# Minibinder swaps against the Aminobacter regulator of nucleoside diphosphate kinase

Target sequence: MRLPLRQNIKQRREHEIVLSESDHAKLTGLAESSLDRLPEIAEELLSEMDRAKIKPLSRIPANVIRMGSKVTFRSGDGEVKTVTLVYPGKADIAEGKVSILTPVGAALIGLREGQSVAWTSRAGRRLEIEIVSVEAPVEGVN

Starting binder: GKEEILRNIEIAERQHRDVVAELRRRRRERRREGGGDDEDDDDHPADDWANHVKQQAEPTLIYLREQLRKVEAQ

Computed backbone of the complex, before any changes:
């Protein structure tokens, strides 16, 4: 199974995502270090980092998803899930920890409460999520 | 440390094996219920979360194994 590519343009958000300088630097470094082993998702993440707007953390609203955020979202079938967005080394689905290096994780970063994103699965089926709530990161989580 | 990386590799390997087995079980169950009229079970909507779990486990293992190699090289 291949990871999603940047080719899902119809369902991409139209504005740049907003990140702190720290998150932008860490995500850029992660993507660069992943190019050899995970080129498709690494290239997608780099593309998003190139488009991102960097702002001081104080100017990023608390309801915008950042690394470490606890996110409750609704999928297209109406199911509701709560996850924490983390770097790959802390991924653990049993604890609800979703890695940024996954289709769902990459779709979440930069969204805020009430926003939706949709993309196309590898088989062509539309997938969609809507953000219900965002809890800001707590220390030591990401 | 190296021991934490190894524990996290074991966790990810178990989660990957479990979700692959579960996806295979669901595919067999659908075929029995469908009387041989197979849909494309690789992208069935009921499997969306399970497919996400699988999509997480594989890159996590790649990342952790690279971290292990770095620790062992030093």
């Amino acid at each position: 199974m291949r990871l999603p590519l940047r080719q899902n343009i119809k369902q991409r958000r139209e504005h740049e995502i907003v990140l702190s300088e720290s998150d932008h630097a860490k995500l850029t470094g992660l993507a660069e270090s992943s190019l050899d082993r995970l080129p498709e998702i690494a290239e997608e993440l780099l593309s998003e980092m190139d488009r991102a707007k960097i702002k001081p953390l104080s100017r990023i609203p608390a309801n915008v998803i950042r690394m470490g955020s606890k996110v409750t979202f609704r999928s297209g079938d109406g199911e509701v899930k709560t996850v924490t967005l983390v770097y790959p080394g802390k991924a653990d689905i049993a604890e609800g920890k979703v890695s940024i290096l996954t289709p769902v994780g990459a779709a979440l970063i930069g969204l805020r409460e009430g926003q939706s994103v949709a993309w196309t699965s590898r088989a062509g089926r539309r997938l969609e999520i809507e953000i219900v709530s965002v809890e800001a990161p707590v220390e030591g989580v990401n | 440390g190296k021991e934490e990386i190894l524990r996290n590799i074991e966790i990810a390997e178990r989660q990957h094996r479990d979700v692959v087995a579960e996806l295979r079980r669901r595919r067999r169950e659908r075929r029995r219920e469908g009387g041989g009229d197979d849909e494309d079970d690789d992208d069935h909507p009921a499997d969306d979360w399970a497919n996400h779990v699988k999509q997480q486990a594989e890159p996590t293992l790649i990342y952790l194994r690279e971290q292990l190699r770095k620790v062992e090289a030093q």

All structures and binding effects described here are computed predictions, and none has been measured.

## Step 1: p.Gln15Asn/p.His52Phe

With Asn at position 15 in helix 1 and Phe at position 52 in helix 2, the binder is predicted to bind much better than the starting design. Asn15 keeps the hydrogen bond that Gln made to target Asp92 and also touches target Ile93. His52 lies against target Thr102 and Val104, whereas Phe52 meets Val104, Trp119 and Ile129. A nonpolar ring suits this hydrophobic patch and plausibly supplies much of the gain, although the swaps arrive together. Both are carried forward, and this design becomes the baseline for comparison.

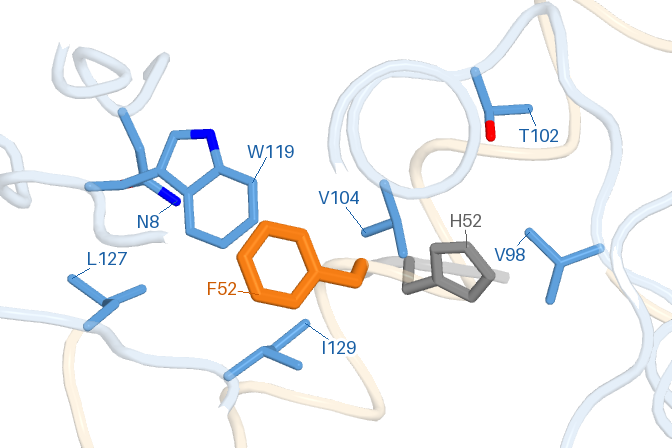
Binder p.His52Phe beside target Val104, Trp119 and Ile129, with the old side chain gray, the new one orange and target residues blue. Each close-up shows one of several predicted models, with close polar atoms joined by dashes; the discussion ignores those that don't recur across predictions.

## Step 2: p.Phe52Val/p.Arg69Glu

Putting Val at 52 and Glu at 69, both in helix 2, gives a design predicted to bind much worse. Val52 still reaches target Val104 and Trp119 but loses Ile129. Glu69 removes a positive charge near target Arg37, which might seem helpful, yet it forms no lasting contact. Poorer filling of the hydrophobic patch is a likely cost. The baseline stays.

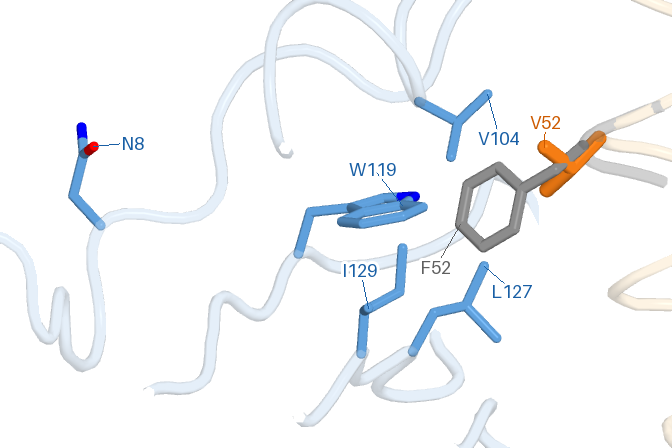
Binder p.Phe52Val with target Val104, Trp119 and Ile129.

## Step 3: p.Glu10Ala/p.Val53Ala

Alanines at 10 in helix 1 and 53 in helix 2 leave predicted binding about the same. Position 10 has no steady contact with the target either way, and Ala53 touches target Ile93 as Val did. A methyl group seems sufficient there. Neither swap is kept.

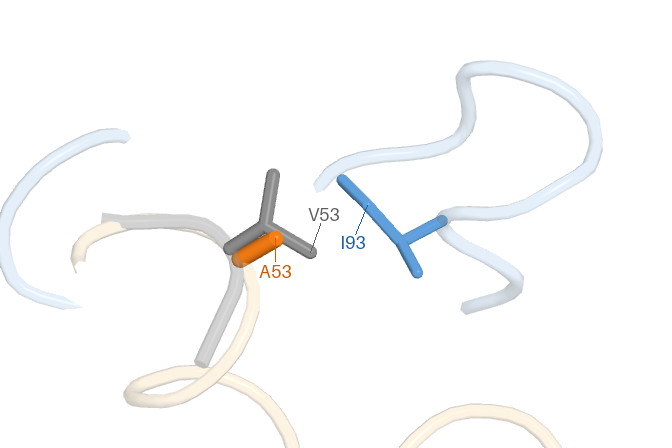
Binder p.Val53Ala next to target Ile93.

## Step 4: p.Ile11Lys/p.Val53Phe

The variant with Lys11 in helix 1 and Phe53 is predicted to bind worse. Lys11 turns a packing contact with target Asp92 into a salt bridge, but binder Asn15 loses its hydrogen bond to that same residue. Phe53 leaves target Ile93 for Phe73, Lys81 and Val104, while binder Trp49 picks up new neighbours. The ring may be crowding the tryptophan, or the lysine may be disturbing Asn15. Both are dropped.

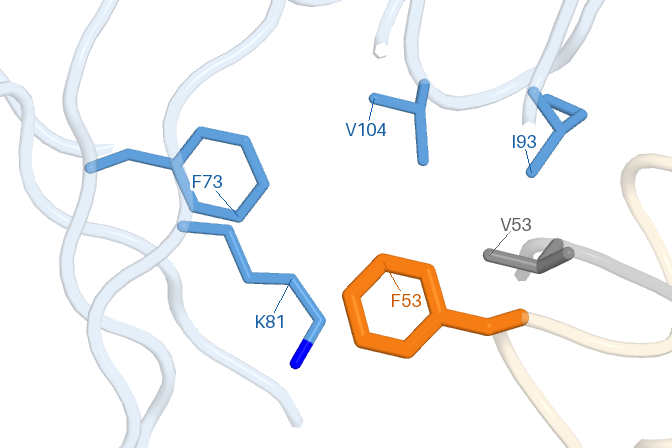
Binder p.Val53Phe among target Phe73, Lys81, Ile93 and Val104.

## Step 5: p.Glu39Thr/p.Trp49Leu

Thr39 in the binder's loop and Leu49 in helix 2 make for much worse predicted binding. Position 39 holds no steady target contact before or after. Trp49 rests against target Phe73, Lys81 and Val83, while Leu49 loses Val83 and meets the polar Ser75 and Glu79. Binder Gln56 also loses its hydrogen bond to the target Ser99 backbone. Leucine probably cannot replace the broad indole face on these strands, and the baseline holds.

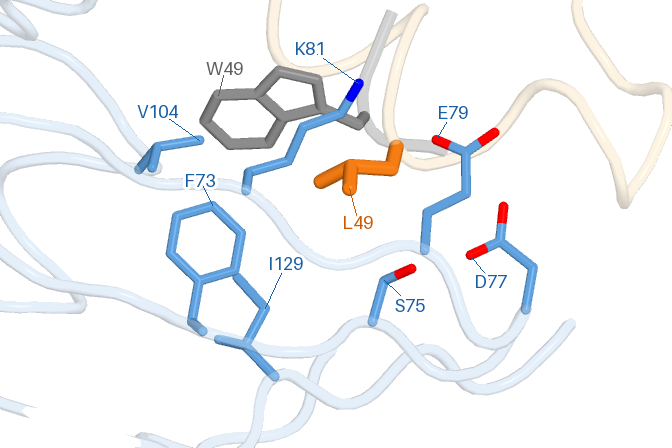
Binder p.Trp49Leu near target Phe73, Ser75, Glu79 and Lys81.

## Step 6: p.Ala46Phe/p.Glu66Gln

With Phe46 and Gln66, near opposite ends of helix 2, the binder is predicted to bind much worse and cannot be placed reliably on the target. In the baseline, Ala46 only grazes target Asp77, and Glu66 forms a salt bridge with target Arg37. A large ring may not fit at 46, and a neutral amide cannot make that bridge, but without a trustworthy structure the cause stays open. The pair is discarded.

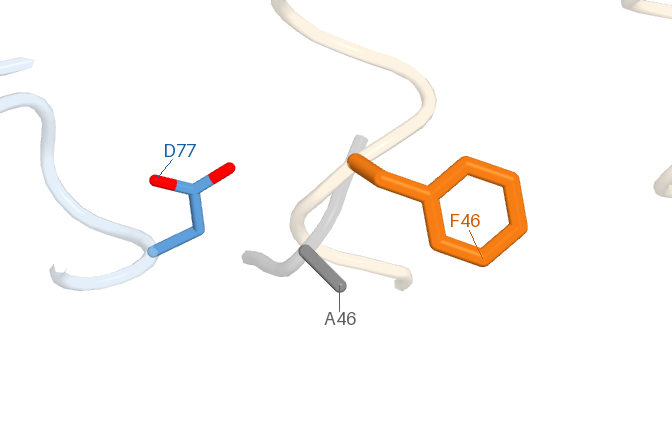
Binder p.Ala46Phe beside target Asp77.

## Step 7: p.Asp43Ser/p.Glu66Pro

A design carrying Ser43 in the loop and Pro66 is predicted to bind much worse. Ser43 retains the backbone hydrogen bond to target Arg125, but loses Asp's salt bridge to it and the hydrogen bond to target Ser121. Pro66 touches target Arg37 without pairing with its charge. Proline also lacks the backbone NH that a helix needs, so distortion may add to the cost. Neither swap goes forward.

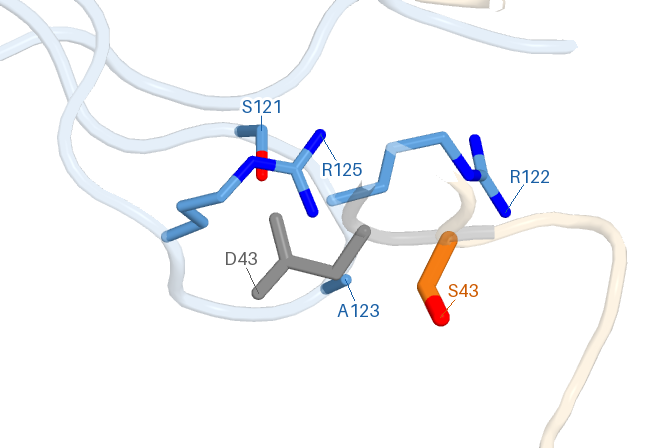
Binder p.Asp43Ser with target Ser121, Ala123 and Arg125.

## Step 8: p.Glu3Ala/p.Pro59Asn

Ala3 in helix 1 together with Asn59 in helix 2 is predicted to bind better. Position 3 makes no steady target contact in either form. Pro59 lies against target Leu38 and Ile41; Asn59 keeps Leu38 and adds a hydrogen bond to the target Leu101 backbone. Binder Phe52 now also meets target Val98, Thr102 and Pro103.

The new bond and the removal of a mid-helix proline may together seat the helix more closely. The gain comes even though binder Asp43 loses its hydrogen bond to target Ser121 and its salt bridge to Arg125, so those appear dispensable. Both swaps enter the new baseline.

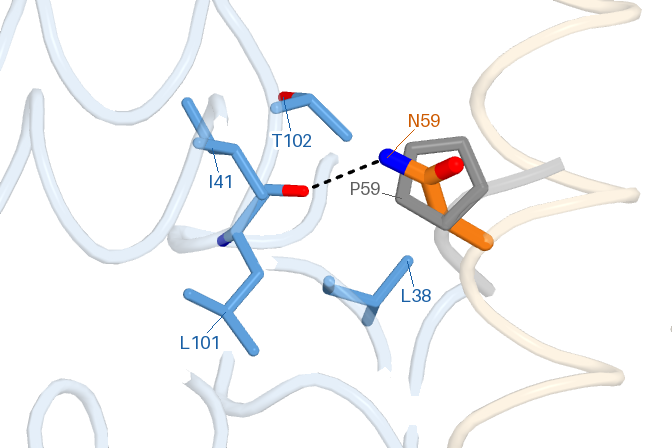
Binder p.Pro59Asn with target Leu38, Ile41 and Leu101.

## Step 9: p.Asn8Ser/p.Asn15Gln

Changing two helix 1 asparagines, to Ser8 and Gln15, has little effect on predicted binding. Ser8 preserves the hydrogen bond to the target Gly89 backbone, and Gln15 keeps both the bond to target Asp92 and the contact with Ile93. Since Gln15 is the starting residue, this supports Phe52 as the main source of the gain in step 1. The baseline is unchanged.

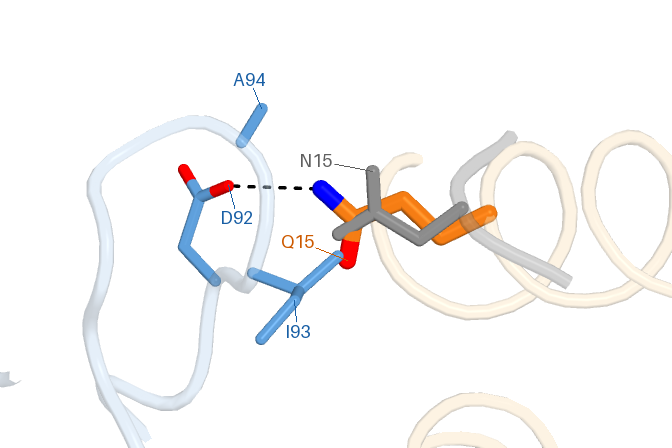
Binder p.Asn15Gln beside target Asp92 and Ile93.

## Step 10: p.Ile11Lys/p.Ile62Pro

Pairing Lys11 with Pro62 in helix 2 is predicted to make binding much worse. Lys11 forms salt bridges with target Asp92 and Glu95. Pro62, however, keeps only Arg37 of Ile's two target partners, losing Leu38, and binder Glu66 no longer pairs with Arg37. Proline probably disrupts this end of the helix, though Lys11, also present in step 4, may share the blame. Both are set aside.

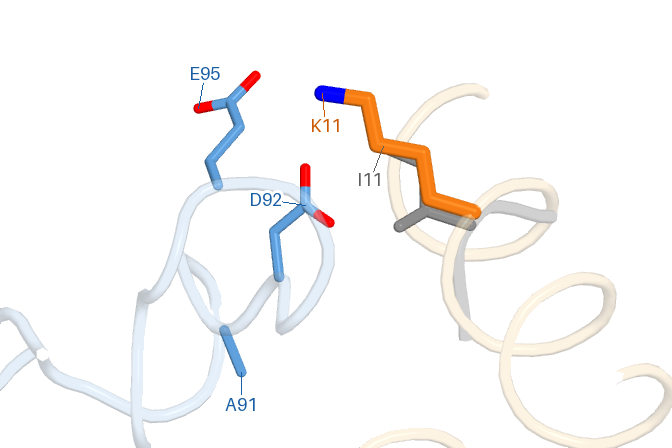
Binder p.Ile11Lys near target Asp92 and Glu95.

## Step 11: p.Phe52Arg/p.Glu58Leu

Arg52 and Leu58, both in helix 2, yield a binder predicted to bind much worse. Arg52 touches target Val104 and Trp119 but gives up Val98, Thr102 and Pro103, and it brings a charge to a largely nonpolar patch. Leu58 loses Glu's salt bridge to target Arg122 with nothing in return. Either loss could matter, and the baseline stands.

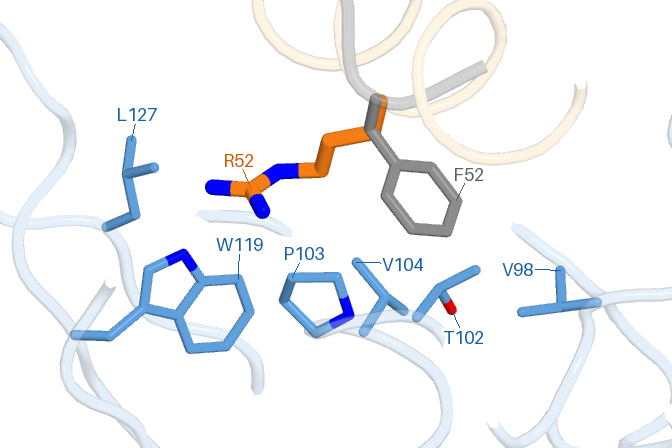
Binder p.Phe52Arg with target Val98, Thr102, Pro103, Val104 and Trp119.

## Step 12: p.Asp43Gln/p.Phe52Ser

Predicted binding is worse with Gln43 and Ser52. Gln43 reproduces Asp's contact with target Ala123 and its backbone hydrogen bond to target Arg125. Ser52 retains only target Trp119 from the patch that Phe covers. Because the loop contacts survive, the small polar residue at 52 is the likelier cause. The swaps are not retained.

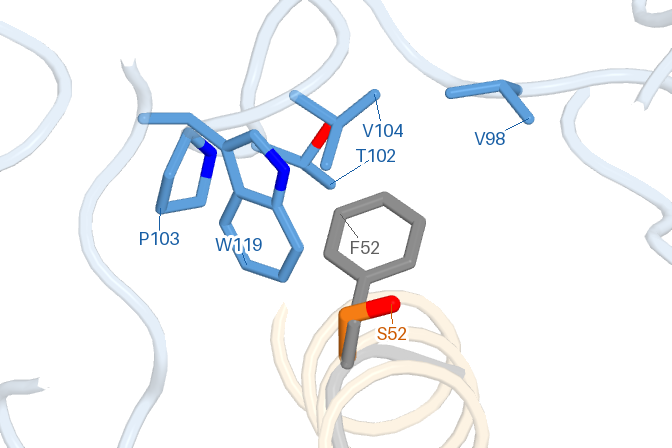
Binder p.Phe52Ser facing target Val98, Pro103, Val104 and Trp119.

## Step 13: p.Ile11Thr/p.Val53Ile

The binder with Thr11 and Ile53 is predicted to bind about as well as the baseline. Thr11 still lies against target Asp92, and Ile53 against target Ile93. Both swaps preserve a beta-branched shape, and these modest size changes appear to be tolerated. Neither is adopted.

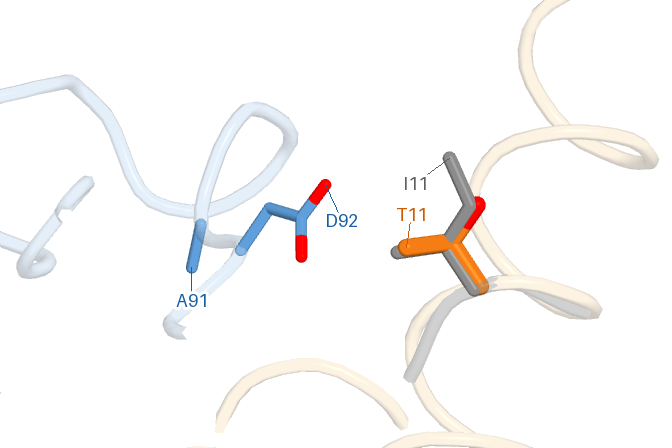
Binder p.Ile11Thr beside target Ala91 and Asp92.

## Step 14: p.Asp48Leu/p.Gln56Ile

With Leu48 and Ile56 in helix 2, the design is predicted to bind much worse. Leu48 keeps target Leu127 and gains Met1, but loses Ser121 and the salt bridge to Arg125. Ile56 still touches target Val98 and Thr102, yet it loses Ala91 and cannot make Gln's hydrogen bonds to the Lys97 and Ser99 backbone. The binder shifts on the target, and its Phe52 loses some contacts. These polar links probably help fix the helix in place, and the baseline keeps them.

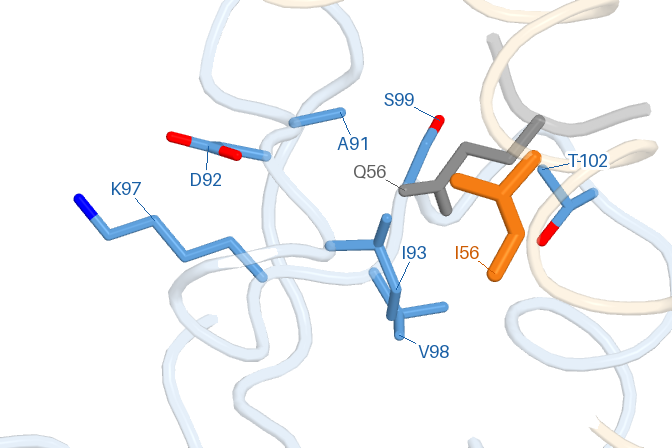
Binder p.Gln56Ile among target Ala91, Lys97, Val98, Ser99 and Thr102.

## Step 15: p.Glu4Gln/p.Asn15Met

Gln4 and Met15 in helix 1 are together predicted to bind worse. Gln4 loses Glu's salt bridge to target Lys90. Met15 touches target Ile93 and Ala94 but cannot donate a hydrogen bond to Asp92, as both Asn and Gln do. The added nonpolar contact apparently fails to offset the two polar losses, so the pair is dropped.

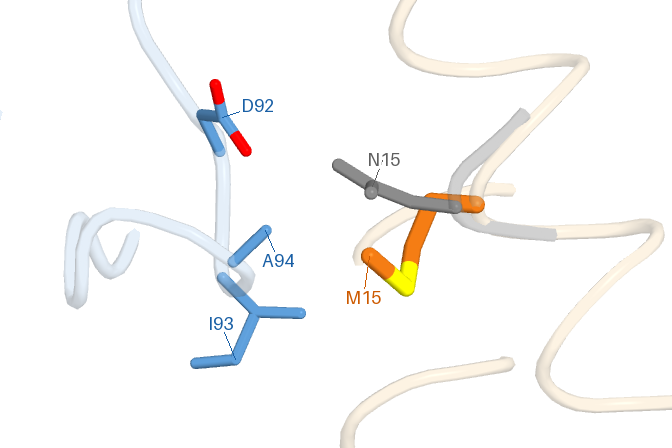
Binder p.Asn15Met with target Asp92, Ile93 and Ala94.

## Step 16: p.Trp49Met/p.Gln56Arg

The combination of Met49 and Arg56 is predicted to bind much worse, and no dependable bound arrangement emerges. In the baseline, Trp49 covers target Phe73, Lys81 and Val104, while Gln56 bonds to the target backbone at Lys97 and Ser99. Met lacks the flat ring, and Arg is longer and charged and has no side-chain acceptor. The result agrees with steps 5 and 14 but cannot separate the two swaps. The baseline remains.

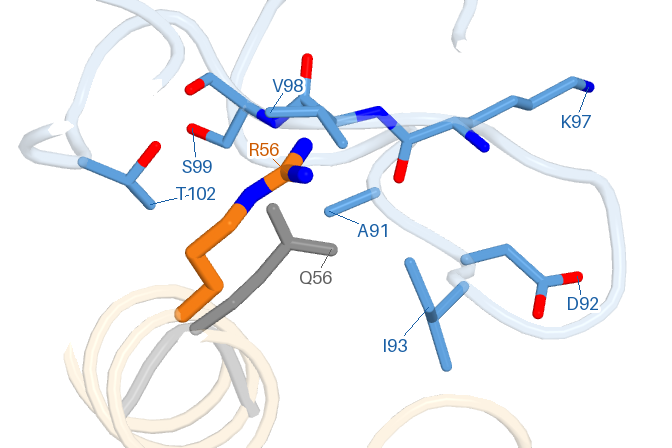
Binder p.Gln56Arg, laid onto the baseline's pose, near target Lys97, Val98, Ser99 and Thr102.

## Step 17: p.Asn8Ser/p.Gln55Glu

Ser8 with Glu55 in helix 2 makes no appreciable difference to predicted binding. Ser8 again bonds to the target Gly89 backbone. Glu55 keeps Gln's contact with target Pro103 and also touches Arg122, though without forming a salt bridge. Nearness to an opposite charge seems to bring little here, and neither swap is kept.

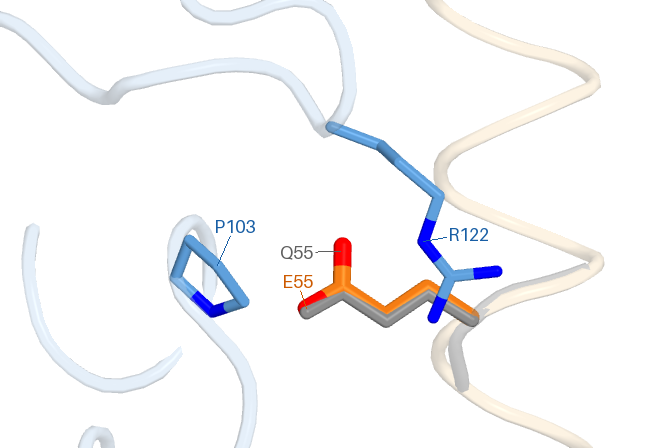
Binder p.Gln55Glu between target Pro103 and Arg122.

## Step 18: p.Phe52Val/p.Leu64Thr

This variant, with Val52 and Thr64 in helix 2, is predicted to bind worse. Val52 holds on to target Val104 alone, losing Val98, Thr102, Pro103 and Trp119. Leu64 only brushes target Gly89, and Thr64 has no lasting contact. As in step 2, valine looks too small for the patch, despite being hydrophobic. The baseline is retained.

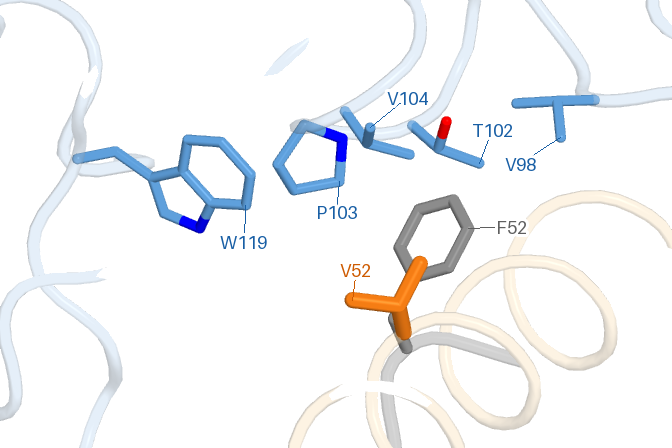
Binder p.Phe52Val with target Val98, Thr102, Pro103, Val104 and Trp119.

## Step 19: p.Asn8Asp/p.Arg69Gln

With Asp8 and Gln69, predicted binding is essentially unchanged. Asp8 trades the hydrogen bond to the target Gly89 backbone for a salt bridge with target Lys90. Gln69 removes the like-charge pairing with target Arg37 and only skims that residue. The contacts do not explain why these seemingly helpful charge changes bring no gain. Neither is carried forward.

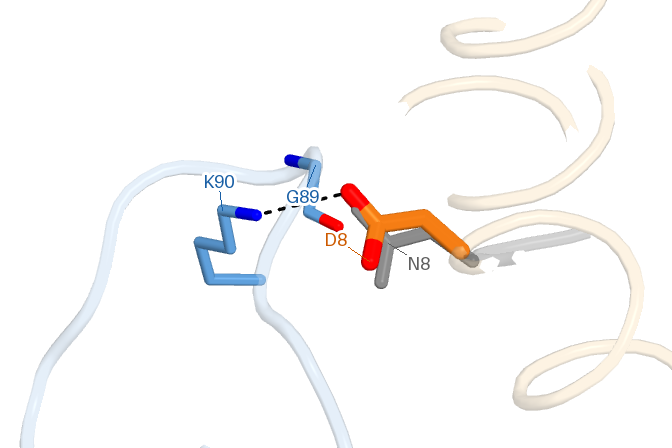
Binder p.Asn8Asp beside target Gly89 and Lys90.

## The resulting design

The best design comes from step 8 and carries p.Glu3Ala/p.Gln15Asn/p.His52Phe/p.Pro59Asn. It is predicted to bind much better than the starting binder, with a confidently modelled interface.

Final binder: GKAEILRNIEIAERNHRDVVAELRRRRRERRREGGGDDEDDDDHPADDWANFVKQQAENTLIYLREQLRKVEAQ

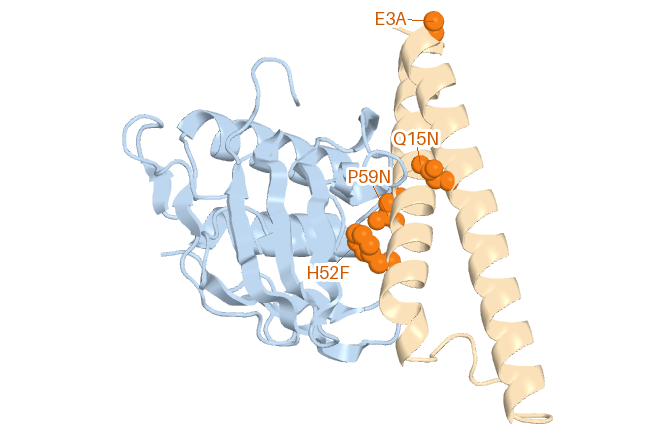
The final complex, with the target pale blue, the binder pale orange and the side chains that differ from the start as orange spheres.

## What this target wants from a binder

Because swaps come in pairs, single-position preferences are inferences. The predictions favor an interface carried by binder helix 2, with Trp49 over target Phe73 and Lys81, and Phe52 filling the patch around target Val104 and Trp119. They also favor amides that bond to the target backbone: Gln56 to Lys97 and Ser99, and Asn59 to Leu101. Binder Ile62 and Tyr63 extend the packing to target Leu38 and Pro88.

Around this core, the favored design pairs binder Glu4, Asp48, Glu58 and Glu66 with target Lys90, Arg125, Arg122 and Arg37, respectively. Binder position 15 suits Asn or Gln as a donor to target Asp92. There is latitude elsewhere in the binder: Asn, Ser or Asp at 8, Ile or Thr at 11, and Ala, Val or Ile at 53.

The predictions argue against small or charged residues at binder position 52, replacing Trp49 or Gln56, and proline within the contacting stretch of helix 2. Phe at 46 or 53 and Lys at 11 appear only in designs predicted to bind worse, so an extra ring or salt bridge should not be assumed to help.